# Antibody variants against an integrase catalytic domain-containing protein

The target was an integrase catalytic domain-containing protein from Vibrionales, possibly a single domain of it: MLRTIGVIFVSVMLNGCQTSPVESNWLADYRATVISSQLPQELGSVTLVDAKSKANIVTLIFVKKKTLDMDSLIEQVAVSFCDNTEIRLLLESGISYRIITLGKNKIVENLNVISLTQCPH

The starting antibody Fv, numbered sequentially along each chain, was: VH: QVQLQESGPGLVKPSQTLSLTCSFSGFLFNDSFQVAGWIRQPSGKGLEWLAHILVSGSANYNPSLKSRLTISKDTSKNQVSLKITSVTAADTAVYFCARSYADKPKDASWGQGTLVTVSS VL: DIQMTQSTSSLSASVGDRVTITCRASQSVNGHLNWYQQKPGKAVKLLIYWASNLASGVPSRFSGSGSGTDYTLTISSLQQEDFATYFCQQDYNMPYTFGQGTKLEIK

Predicted complex (target, then binder):
Amino acid sequence: MLRTIGVIFVSVMLNGCQTSPVESNWLADYRATVISSQLPQELGSVTLVDAKSKANIVTLIFVKKKTLDMDSLIEQVAVSFCDNTEIRLLLESGISYRIITLGKNKIVENLNVISLTQCPH
Amino acid sequence: QVQLQESGPGLVKPSQTLSLTCSFSGFLFNDSFQVAGWIRQPSGKGLEWLAHILVSGSANYNPSLKSRLTISKDTSKNQVSLKITSVTAADTAVYFCARSYADKPKDASWGQGTLVTVSS
Amino acid sequence: DIQMTQSTSSLSASVGDRVTITCRASQSVNGHLNWYQQKPGKAVKLLIYWASNLASGVPSRFSGSGSGTDYTLTISSLQQEDFATYFCQQDYNMPYTFGQGTKLEIK
């Protein structure tokens, strides 16, 4: 579902083992900029409508098209992030994602964080 | 001017339900990005996050206390409330409410706190 | 739960000093780290959010840094009004947790 978002960014930073805060901040800024240039993105039952960064954190804002079981959806997204090679490398580089989900009336309904610690390895 | 004011009973007997209310002034709790929450501090000890609620009504709780906590909102009164059931002396603390934003925590504001003592 | 440790419970300093307060997380909080100032009888004030960003209205003498498990709050030139207790807090995973505090006292 978010596979396309990861591809461009990984090609720049494939070395892994990057723990420097300055490099993570630059990577997060670049990632958010790339995603923002492609918005809005229709992703099945949700639409990605905003992406921005602060420090090493990329904030993604989704809008639901219909009522969804958000706990199940966020759990599936976390697994998908951990299993996607490109996204996992970004997580290993110190990027984390703050996920804000709006209901169909544009009201915030869920807040979640996805980072490397949610990955089983 | 943004203000949050906690209101509580002061004294509660063990096994009873503690009820707290946070009243907002200087802003309305009507922006869906706003997050309102409760934090407590036992005397001379650290801060403990209890729960938060969104304008949508969606809530999250500290898992160690979840079975005893209920957070709620009343937008017509511009208030957020917390209930703690089956209180013990361990629930004696200063209780704070706070408001922040999901996407921009830079504007977080807290109340001054209200002391609740659980005593026979 | 992620434990936040501030190894120094009390610190003495003089006006004009550079002060550094440290915070360690039991696991990486990946920059999701905030700093608060608490004075008796006053509302708690947010100083720094997400490791290094100044909150609204906070003087530039306050700064934050760190990554992973290790974070610092720095006051570059201590003022009289800066004597207070300082807490770190992670907003990475629920439950959100706080350090036990570092009390900054006038020498």

Every structure and binding outcome here came from computational prediction, not measurement.

## 1. Heavy-chain F33→L/S56→I and light-chain N53→S/N93→Y

Together, these mutations were predicted to be deleterious, so the starting design remained the reference, the best design so far. In it, heavy-chain F33 lay against target I61, I100 and V108, heavy-chain S56 hydrogen-bonded to the backbone of target V108, and light-chain N53 touched target K54. Light-chain N93 had no stable partner. The variant could not be placed reliably on the target. Losing an aromatic ring or a hydroxyl may have mattered, but neither change was tested alone.

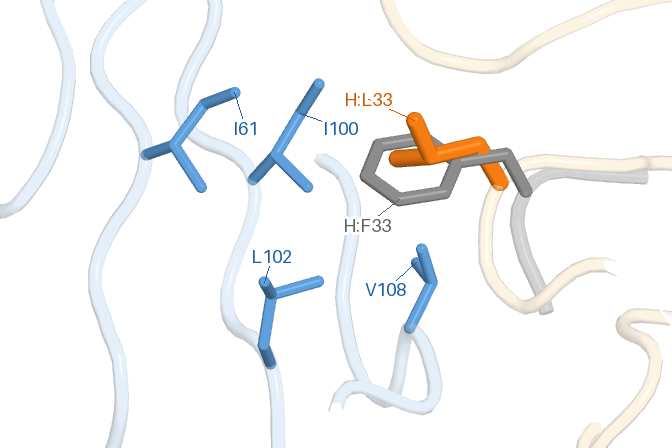
Heavy-chain F33→L, with the old side chain in gray, the new one in orange, and target I61, I100, L102 and V108 in blue. Here and below, any dashes link polar atoms that lie close in one sampled model; the description keeps to bonds found in a majority of the models.

## 2. Light-chain N30→S

This mutation was predicted to be beneficial and entered the reference. In CDR-L1, N30 had hydrogen-bonded to target N56 and the backbone of target G94. Serine kept only the bond from its own backbone to N56, while light-chain H32 and the backbone of light-chain D91 gained contacts with target R98. The smaller side chain may have let the neighboring loops settle closer.

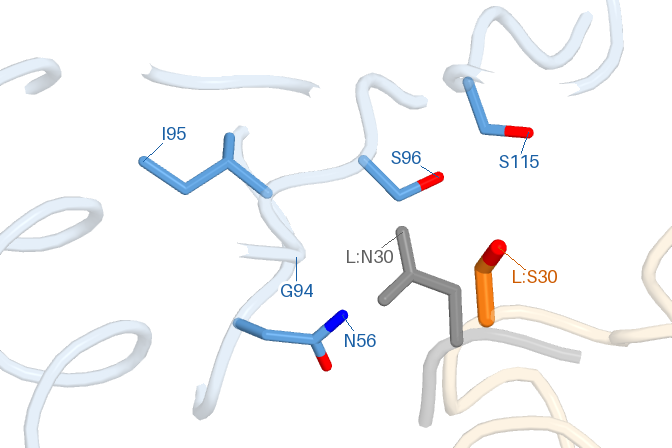
Light-chain N30→S beside target N56, G94, S96 and S115.

## 3. Heavy-chain V35→E

Glutamate here was predicted to be damaging and was dropped. Both side chains only grazed target L111, and heavy-chain S32, F33 and V55 actually gained contacts, so the contacts did not explain the result. One possible cost was placing a charge at a partly sheltered CDR-H1 position.

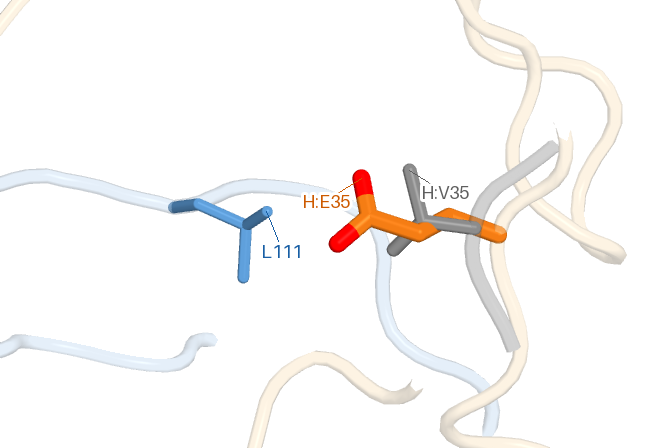
Heavy-chain V35→E near target L111.

## 4. Heavy-chain F33→K and light-chain S28→T/G31→V/N53→W

This combination was predicted to be strongly deleterious, and the reference stood. No dependable binding geometry emerged. Lysine would have brought a charge to the hydrophobic target patch around I61 and I100, where heavy-chain F33 had rested. Valine might have crowded target N56 and I57, which light-chain G31 had just brushed. The damage could not be assigned to any one mutation.

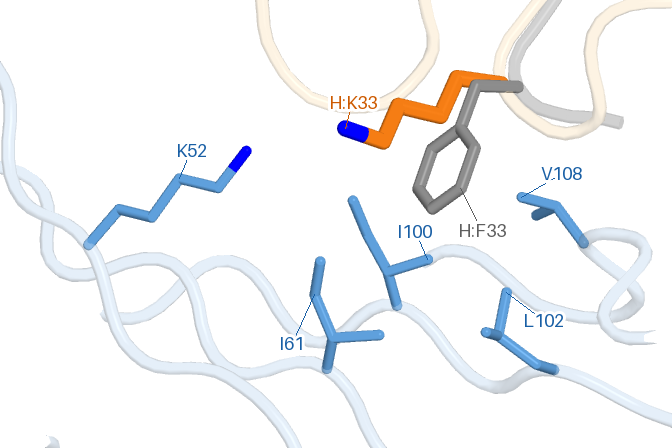
Heavy-chain F33→K with target K52, I61, I100, L102 and V108.

## 5. Light-chain S28→H/G31→T/Y49→W/W50→Q

The set was predicted to be highly damaging and was not kept. In the reference, light-chain W50 lay against target K54, I57 and R98, with framework Y49 also against K54. Aromatic faces suit the long aliphatic stems of lysine and arginine, so glutamine at position 50 plausibly gave up useful packing. The variant's placement was too uncertain to confirm this.

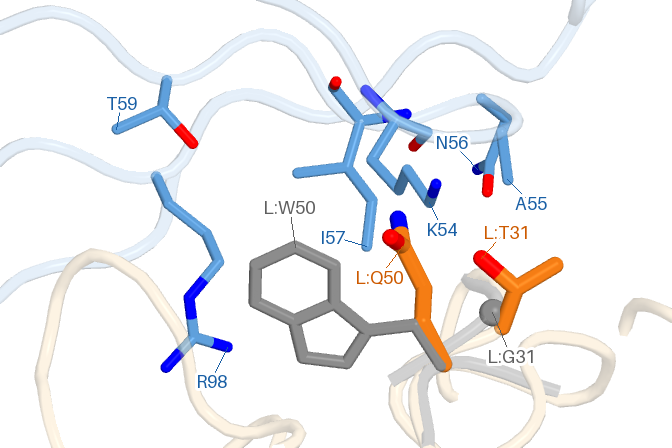
Light-chain W50→Q/G31→T, laid onto the earlier design's pose, with target K54, N56, I57 and R98.

## 6. Heavy-chain L54→P and light-chain G31→E/Y49→W/Y92→E

These mutations were predicted to be severely deleterious, leaving the reference unchanged. Heavy-chain L54 had contacted target V108 and E109, while light-chain Y92 had covered target V113 and hydrogen-bonded to S115 and T117. Without a trustworthy model of the variant, explanations remained tentative: proline could have distorted CDR-H2, and glutamate would have lacked the tyrosine's broad surface.

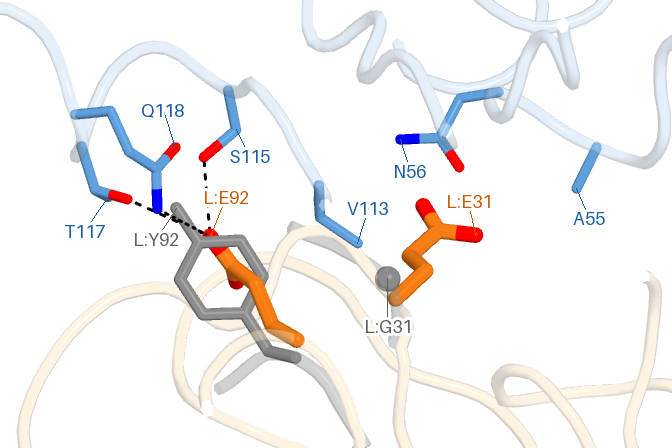
Light-chain Y92→E/G31→E with target N56, V113, S115 and T117.

## 7. Heavy-chain S32→R

Arginine was predicted to be advantageous and was carried forward. In the reference, this CDR-H1 serine touched only target I107. Arginine lay along both K106 and I107, and its backbone hydrogen-bonded to that of target V108. Heavy-chain V55 and S56 also gained packing, although heavy-chain F33 lost its contact with V108. Since the new partner was a lysine, the benefit probably came from reach and backbone pairing rather than charge.

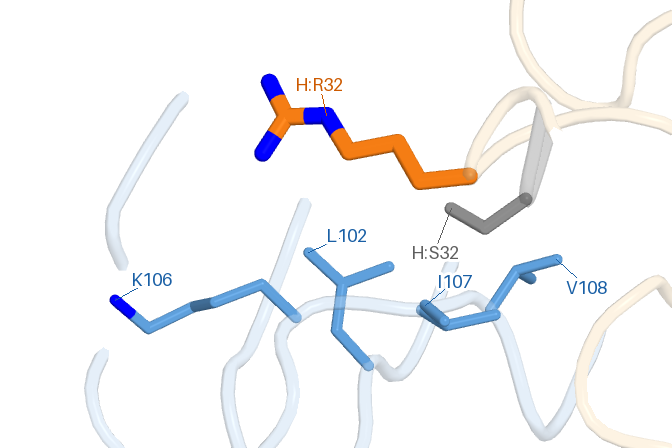
Heavy-chain S32→R alongside target K106, I107 and V108.

## 8. Light-chain N53→Q

The reference advanced with this mutation, which was predicted to be beneficial. Asparagine in CDR-L2 had touched target K54, and glutamine, one methylene longer, reached target A55 as well. Light-chain H32 and D91 lost hydrogen bonds to target R98, suggesting that the extra packing outweighed those bonds.

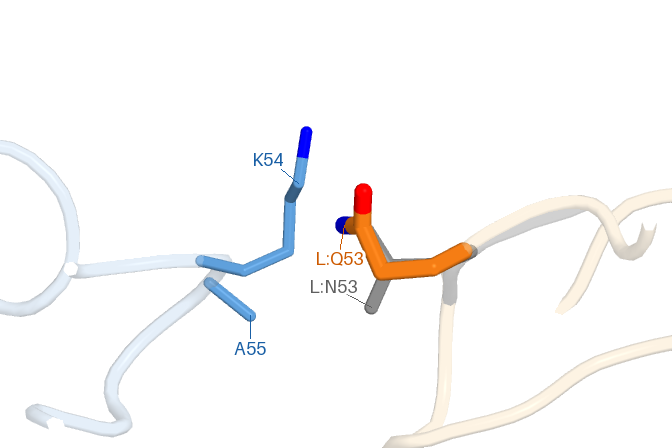
Light-chain N53→Q next to target K54 and A55.

## 9. Heavy-chain R32→I/S56→W and light-chain S28→F/Y92→W

This group was predicted to be very damaging and was discarded. It removed the arginine lying along target K106 and I107, the serine bonded to the backbone of target V108, and the tyrosine bonded to target S115, T117 and Q118. The resulting complex could not be modelled with confidence. Hydrophobic bulk may have been a poor substitute for fitted polar groups, though the individual effects were not separated.

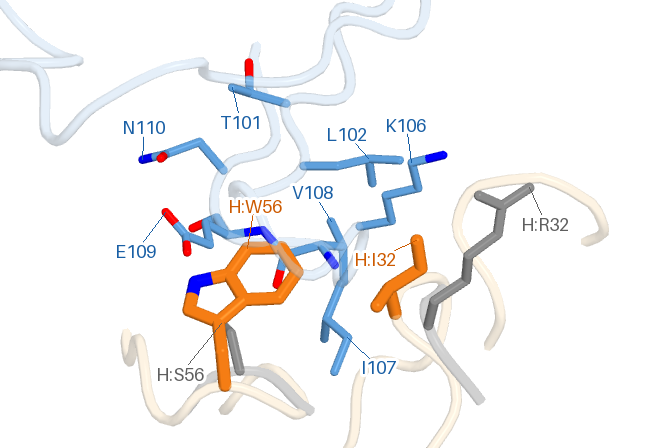
Heavy-chain R32→I/S56→W, superimposed on the earlier design's pose, with target K106, I107, V108 and E109.

## 10. Heavy-chain K104→D

The charge reversal was predicted to be advantageous and joined the reference. Lysine in CDR-H3 had made no lasting contact, whereas aspartate formed a salt bridge with target K54. Light-chain Y49 gained a hydrogen bond to the same lysine. The likely reason for the gain was that a possible repulsion had become an attraction.

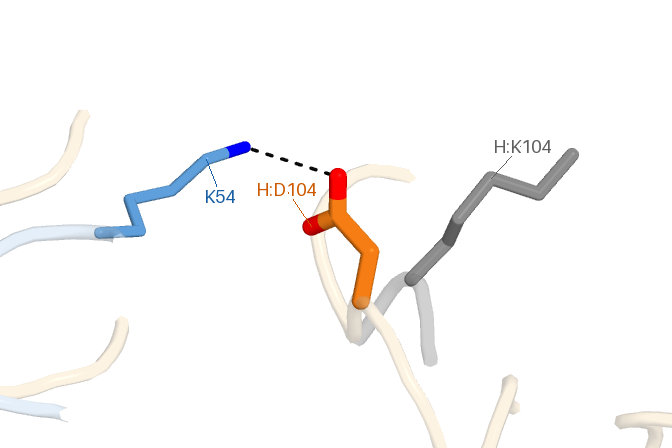
Heavy-chain K104→D with target K54.

## 11. Heavy-chain F33→Y/L54→F/S58→K and light-chain D91→E

Collectively, these mutations were predicted to be beneficial, and all four passed into the reference. Heavy-chain Y33 kept target I61 and exchanged I100 and L102 for V108, while heavy-chain F54 retained the leucine's partners, target V108 and E109.

The other changes looked less favorable. Heavy-chain K58 lost the serine's hydrogen bond to the backbone of target E109 and sat near the like charge of target K64. Light-chain E91 gave up the aspartate's salt bridge with target R98 and only skimmed V113. Aromatic packing around V108 may have paid for these losses, but no single mutation could be credited.

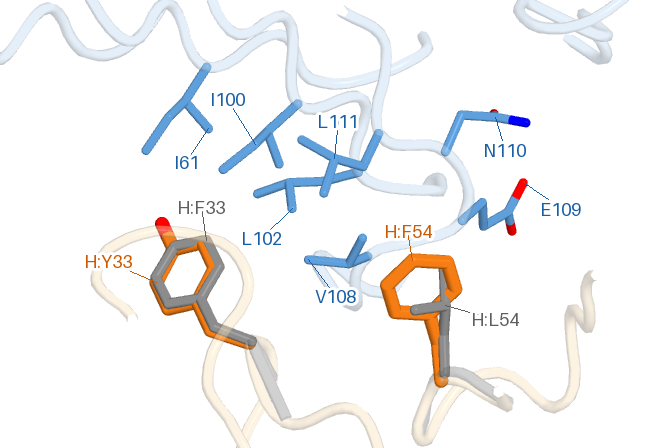
Heavy-chain F33→Y/L54→F with target I61, I100, L102, V108 and E109.

## 12. Heavy-chain D104→F

Phenylalanine was predicted to be neutral, so the reference kept aspartate. The ring rested against target K54 in place of the salt bridge, and light-chain Y49 lost its contacts with that lysine. Packing against K54 apparently served about as well as pairing with its charge.

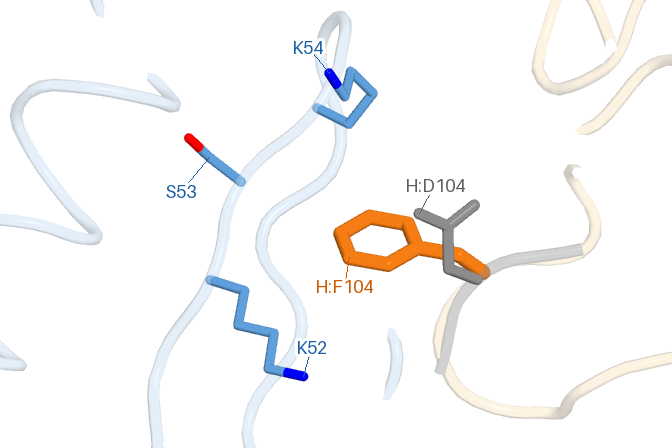
Heavy-chain D104→F near target K52, S53 and K54.

## 13. Heavy-chain K58→Y

This mutation was predicted to be tolerated, with no clear gain, and was not adopted. Tyrosine stayed against target E109, added a hydrogen bond to it and removed the positive charge near target K64. The contacts looked better than the outcome, perhaps because water weakened both the repulsion and the new bond.

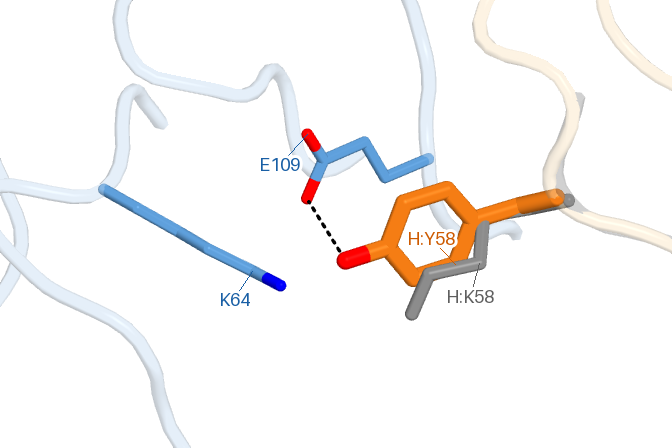
Heavy-chain K58→Y with target K64 and E109.

## 14. Heavy-chain V55→Y

The effect was predicted to be neutral, and valine stayed in the reference. Either side chain at this CDR-H2 position touched only target I107, so the larger ring appeared to find nothing further to hold.

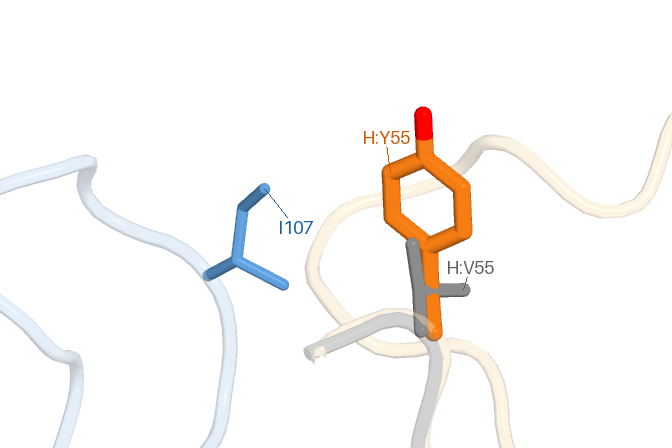
Heavy-chain V55→Y beside target I107.

## The final design and what the predictions favored

The best design came from step 11 and was predicted to bind far better than the start, with a confidently modelled interface. It carried heavy-chain S32→R/F33→Y/L54→F/S58→K/K104→D and light-chain N30→S/N53→Q/D91→E.

Its sequence was: VH: QVQLQESGPGLVKPSQTLSLTCSFSGFLFNDRYQVAGWIRQPSGKGLEWLAHIFVSGKANYNPSLKSRLTISKDTSKNQVSLKITSVTAADTAVYFCARSYADDPKDASWGQGTLVTVSS VL: DIQMTQSTSSLSASVGDRVTITCRASQSVSGHLNWYQQKPGKAVKLLIYWASQLASGVPSRFSGSGSGTDYTLTISSLQQEDFATYFCQQEYNMPYTFGQGTKLEIK

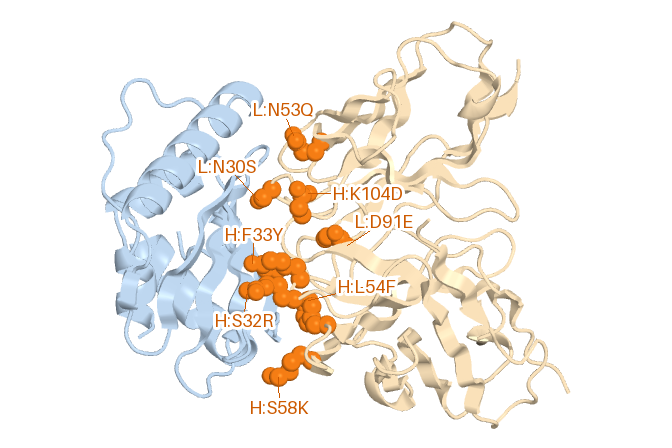
The final complex, with the target in pale blue, the antibody in pale orange and side chains differing from the start as orange spheres.

Against target I61 and the stretch from K106 to E109, the predictions favored a long arginine at heavy-chain 32. The best design also had aromatic rings at heavy-chain 33 and 54 and a small hydrogen-bond donor at 56, although these positions were only varied in combination. Tyrosine at heavy-chain 55 or 58 added no clear benefit.

Around target K54, the predictions favored aspartate or phenylalanine over lysine at heavy-chain 104, and glutamine over asparagine at light-chain 53. Light-chain Y49 and W50 supplied aromatic packing there, while heavy-chain D103 paired with target K52. Toward target N56, serine was preferred to asparagine at light-chain 30, and light-chain H32 and Y92 combined packing on target V113 with hydrogen bonds to nearby hydroxyls.

The predictions argued against glutamate at heavy-chain 35. With less certainty about the cause, they also disfavored combinations that enlarged light-chain G31, removed the ring at heavy-chain 33, put hydrophobic bulk at heavy-chain 56, or replaced light-chain Y49, W50 or Y92.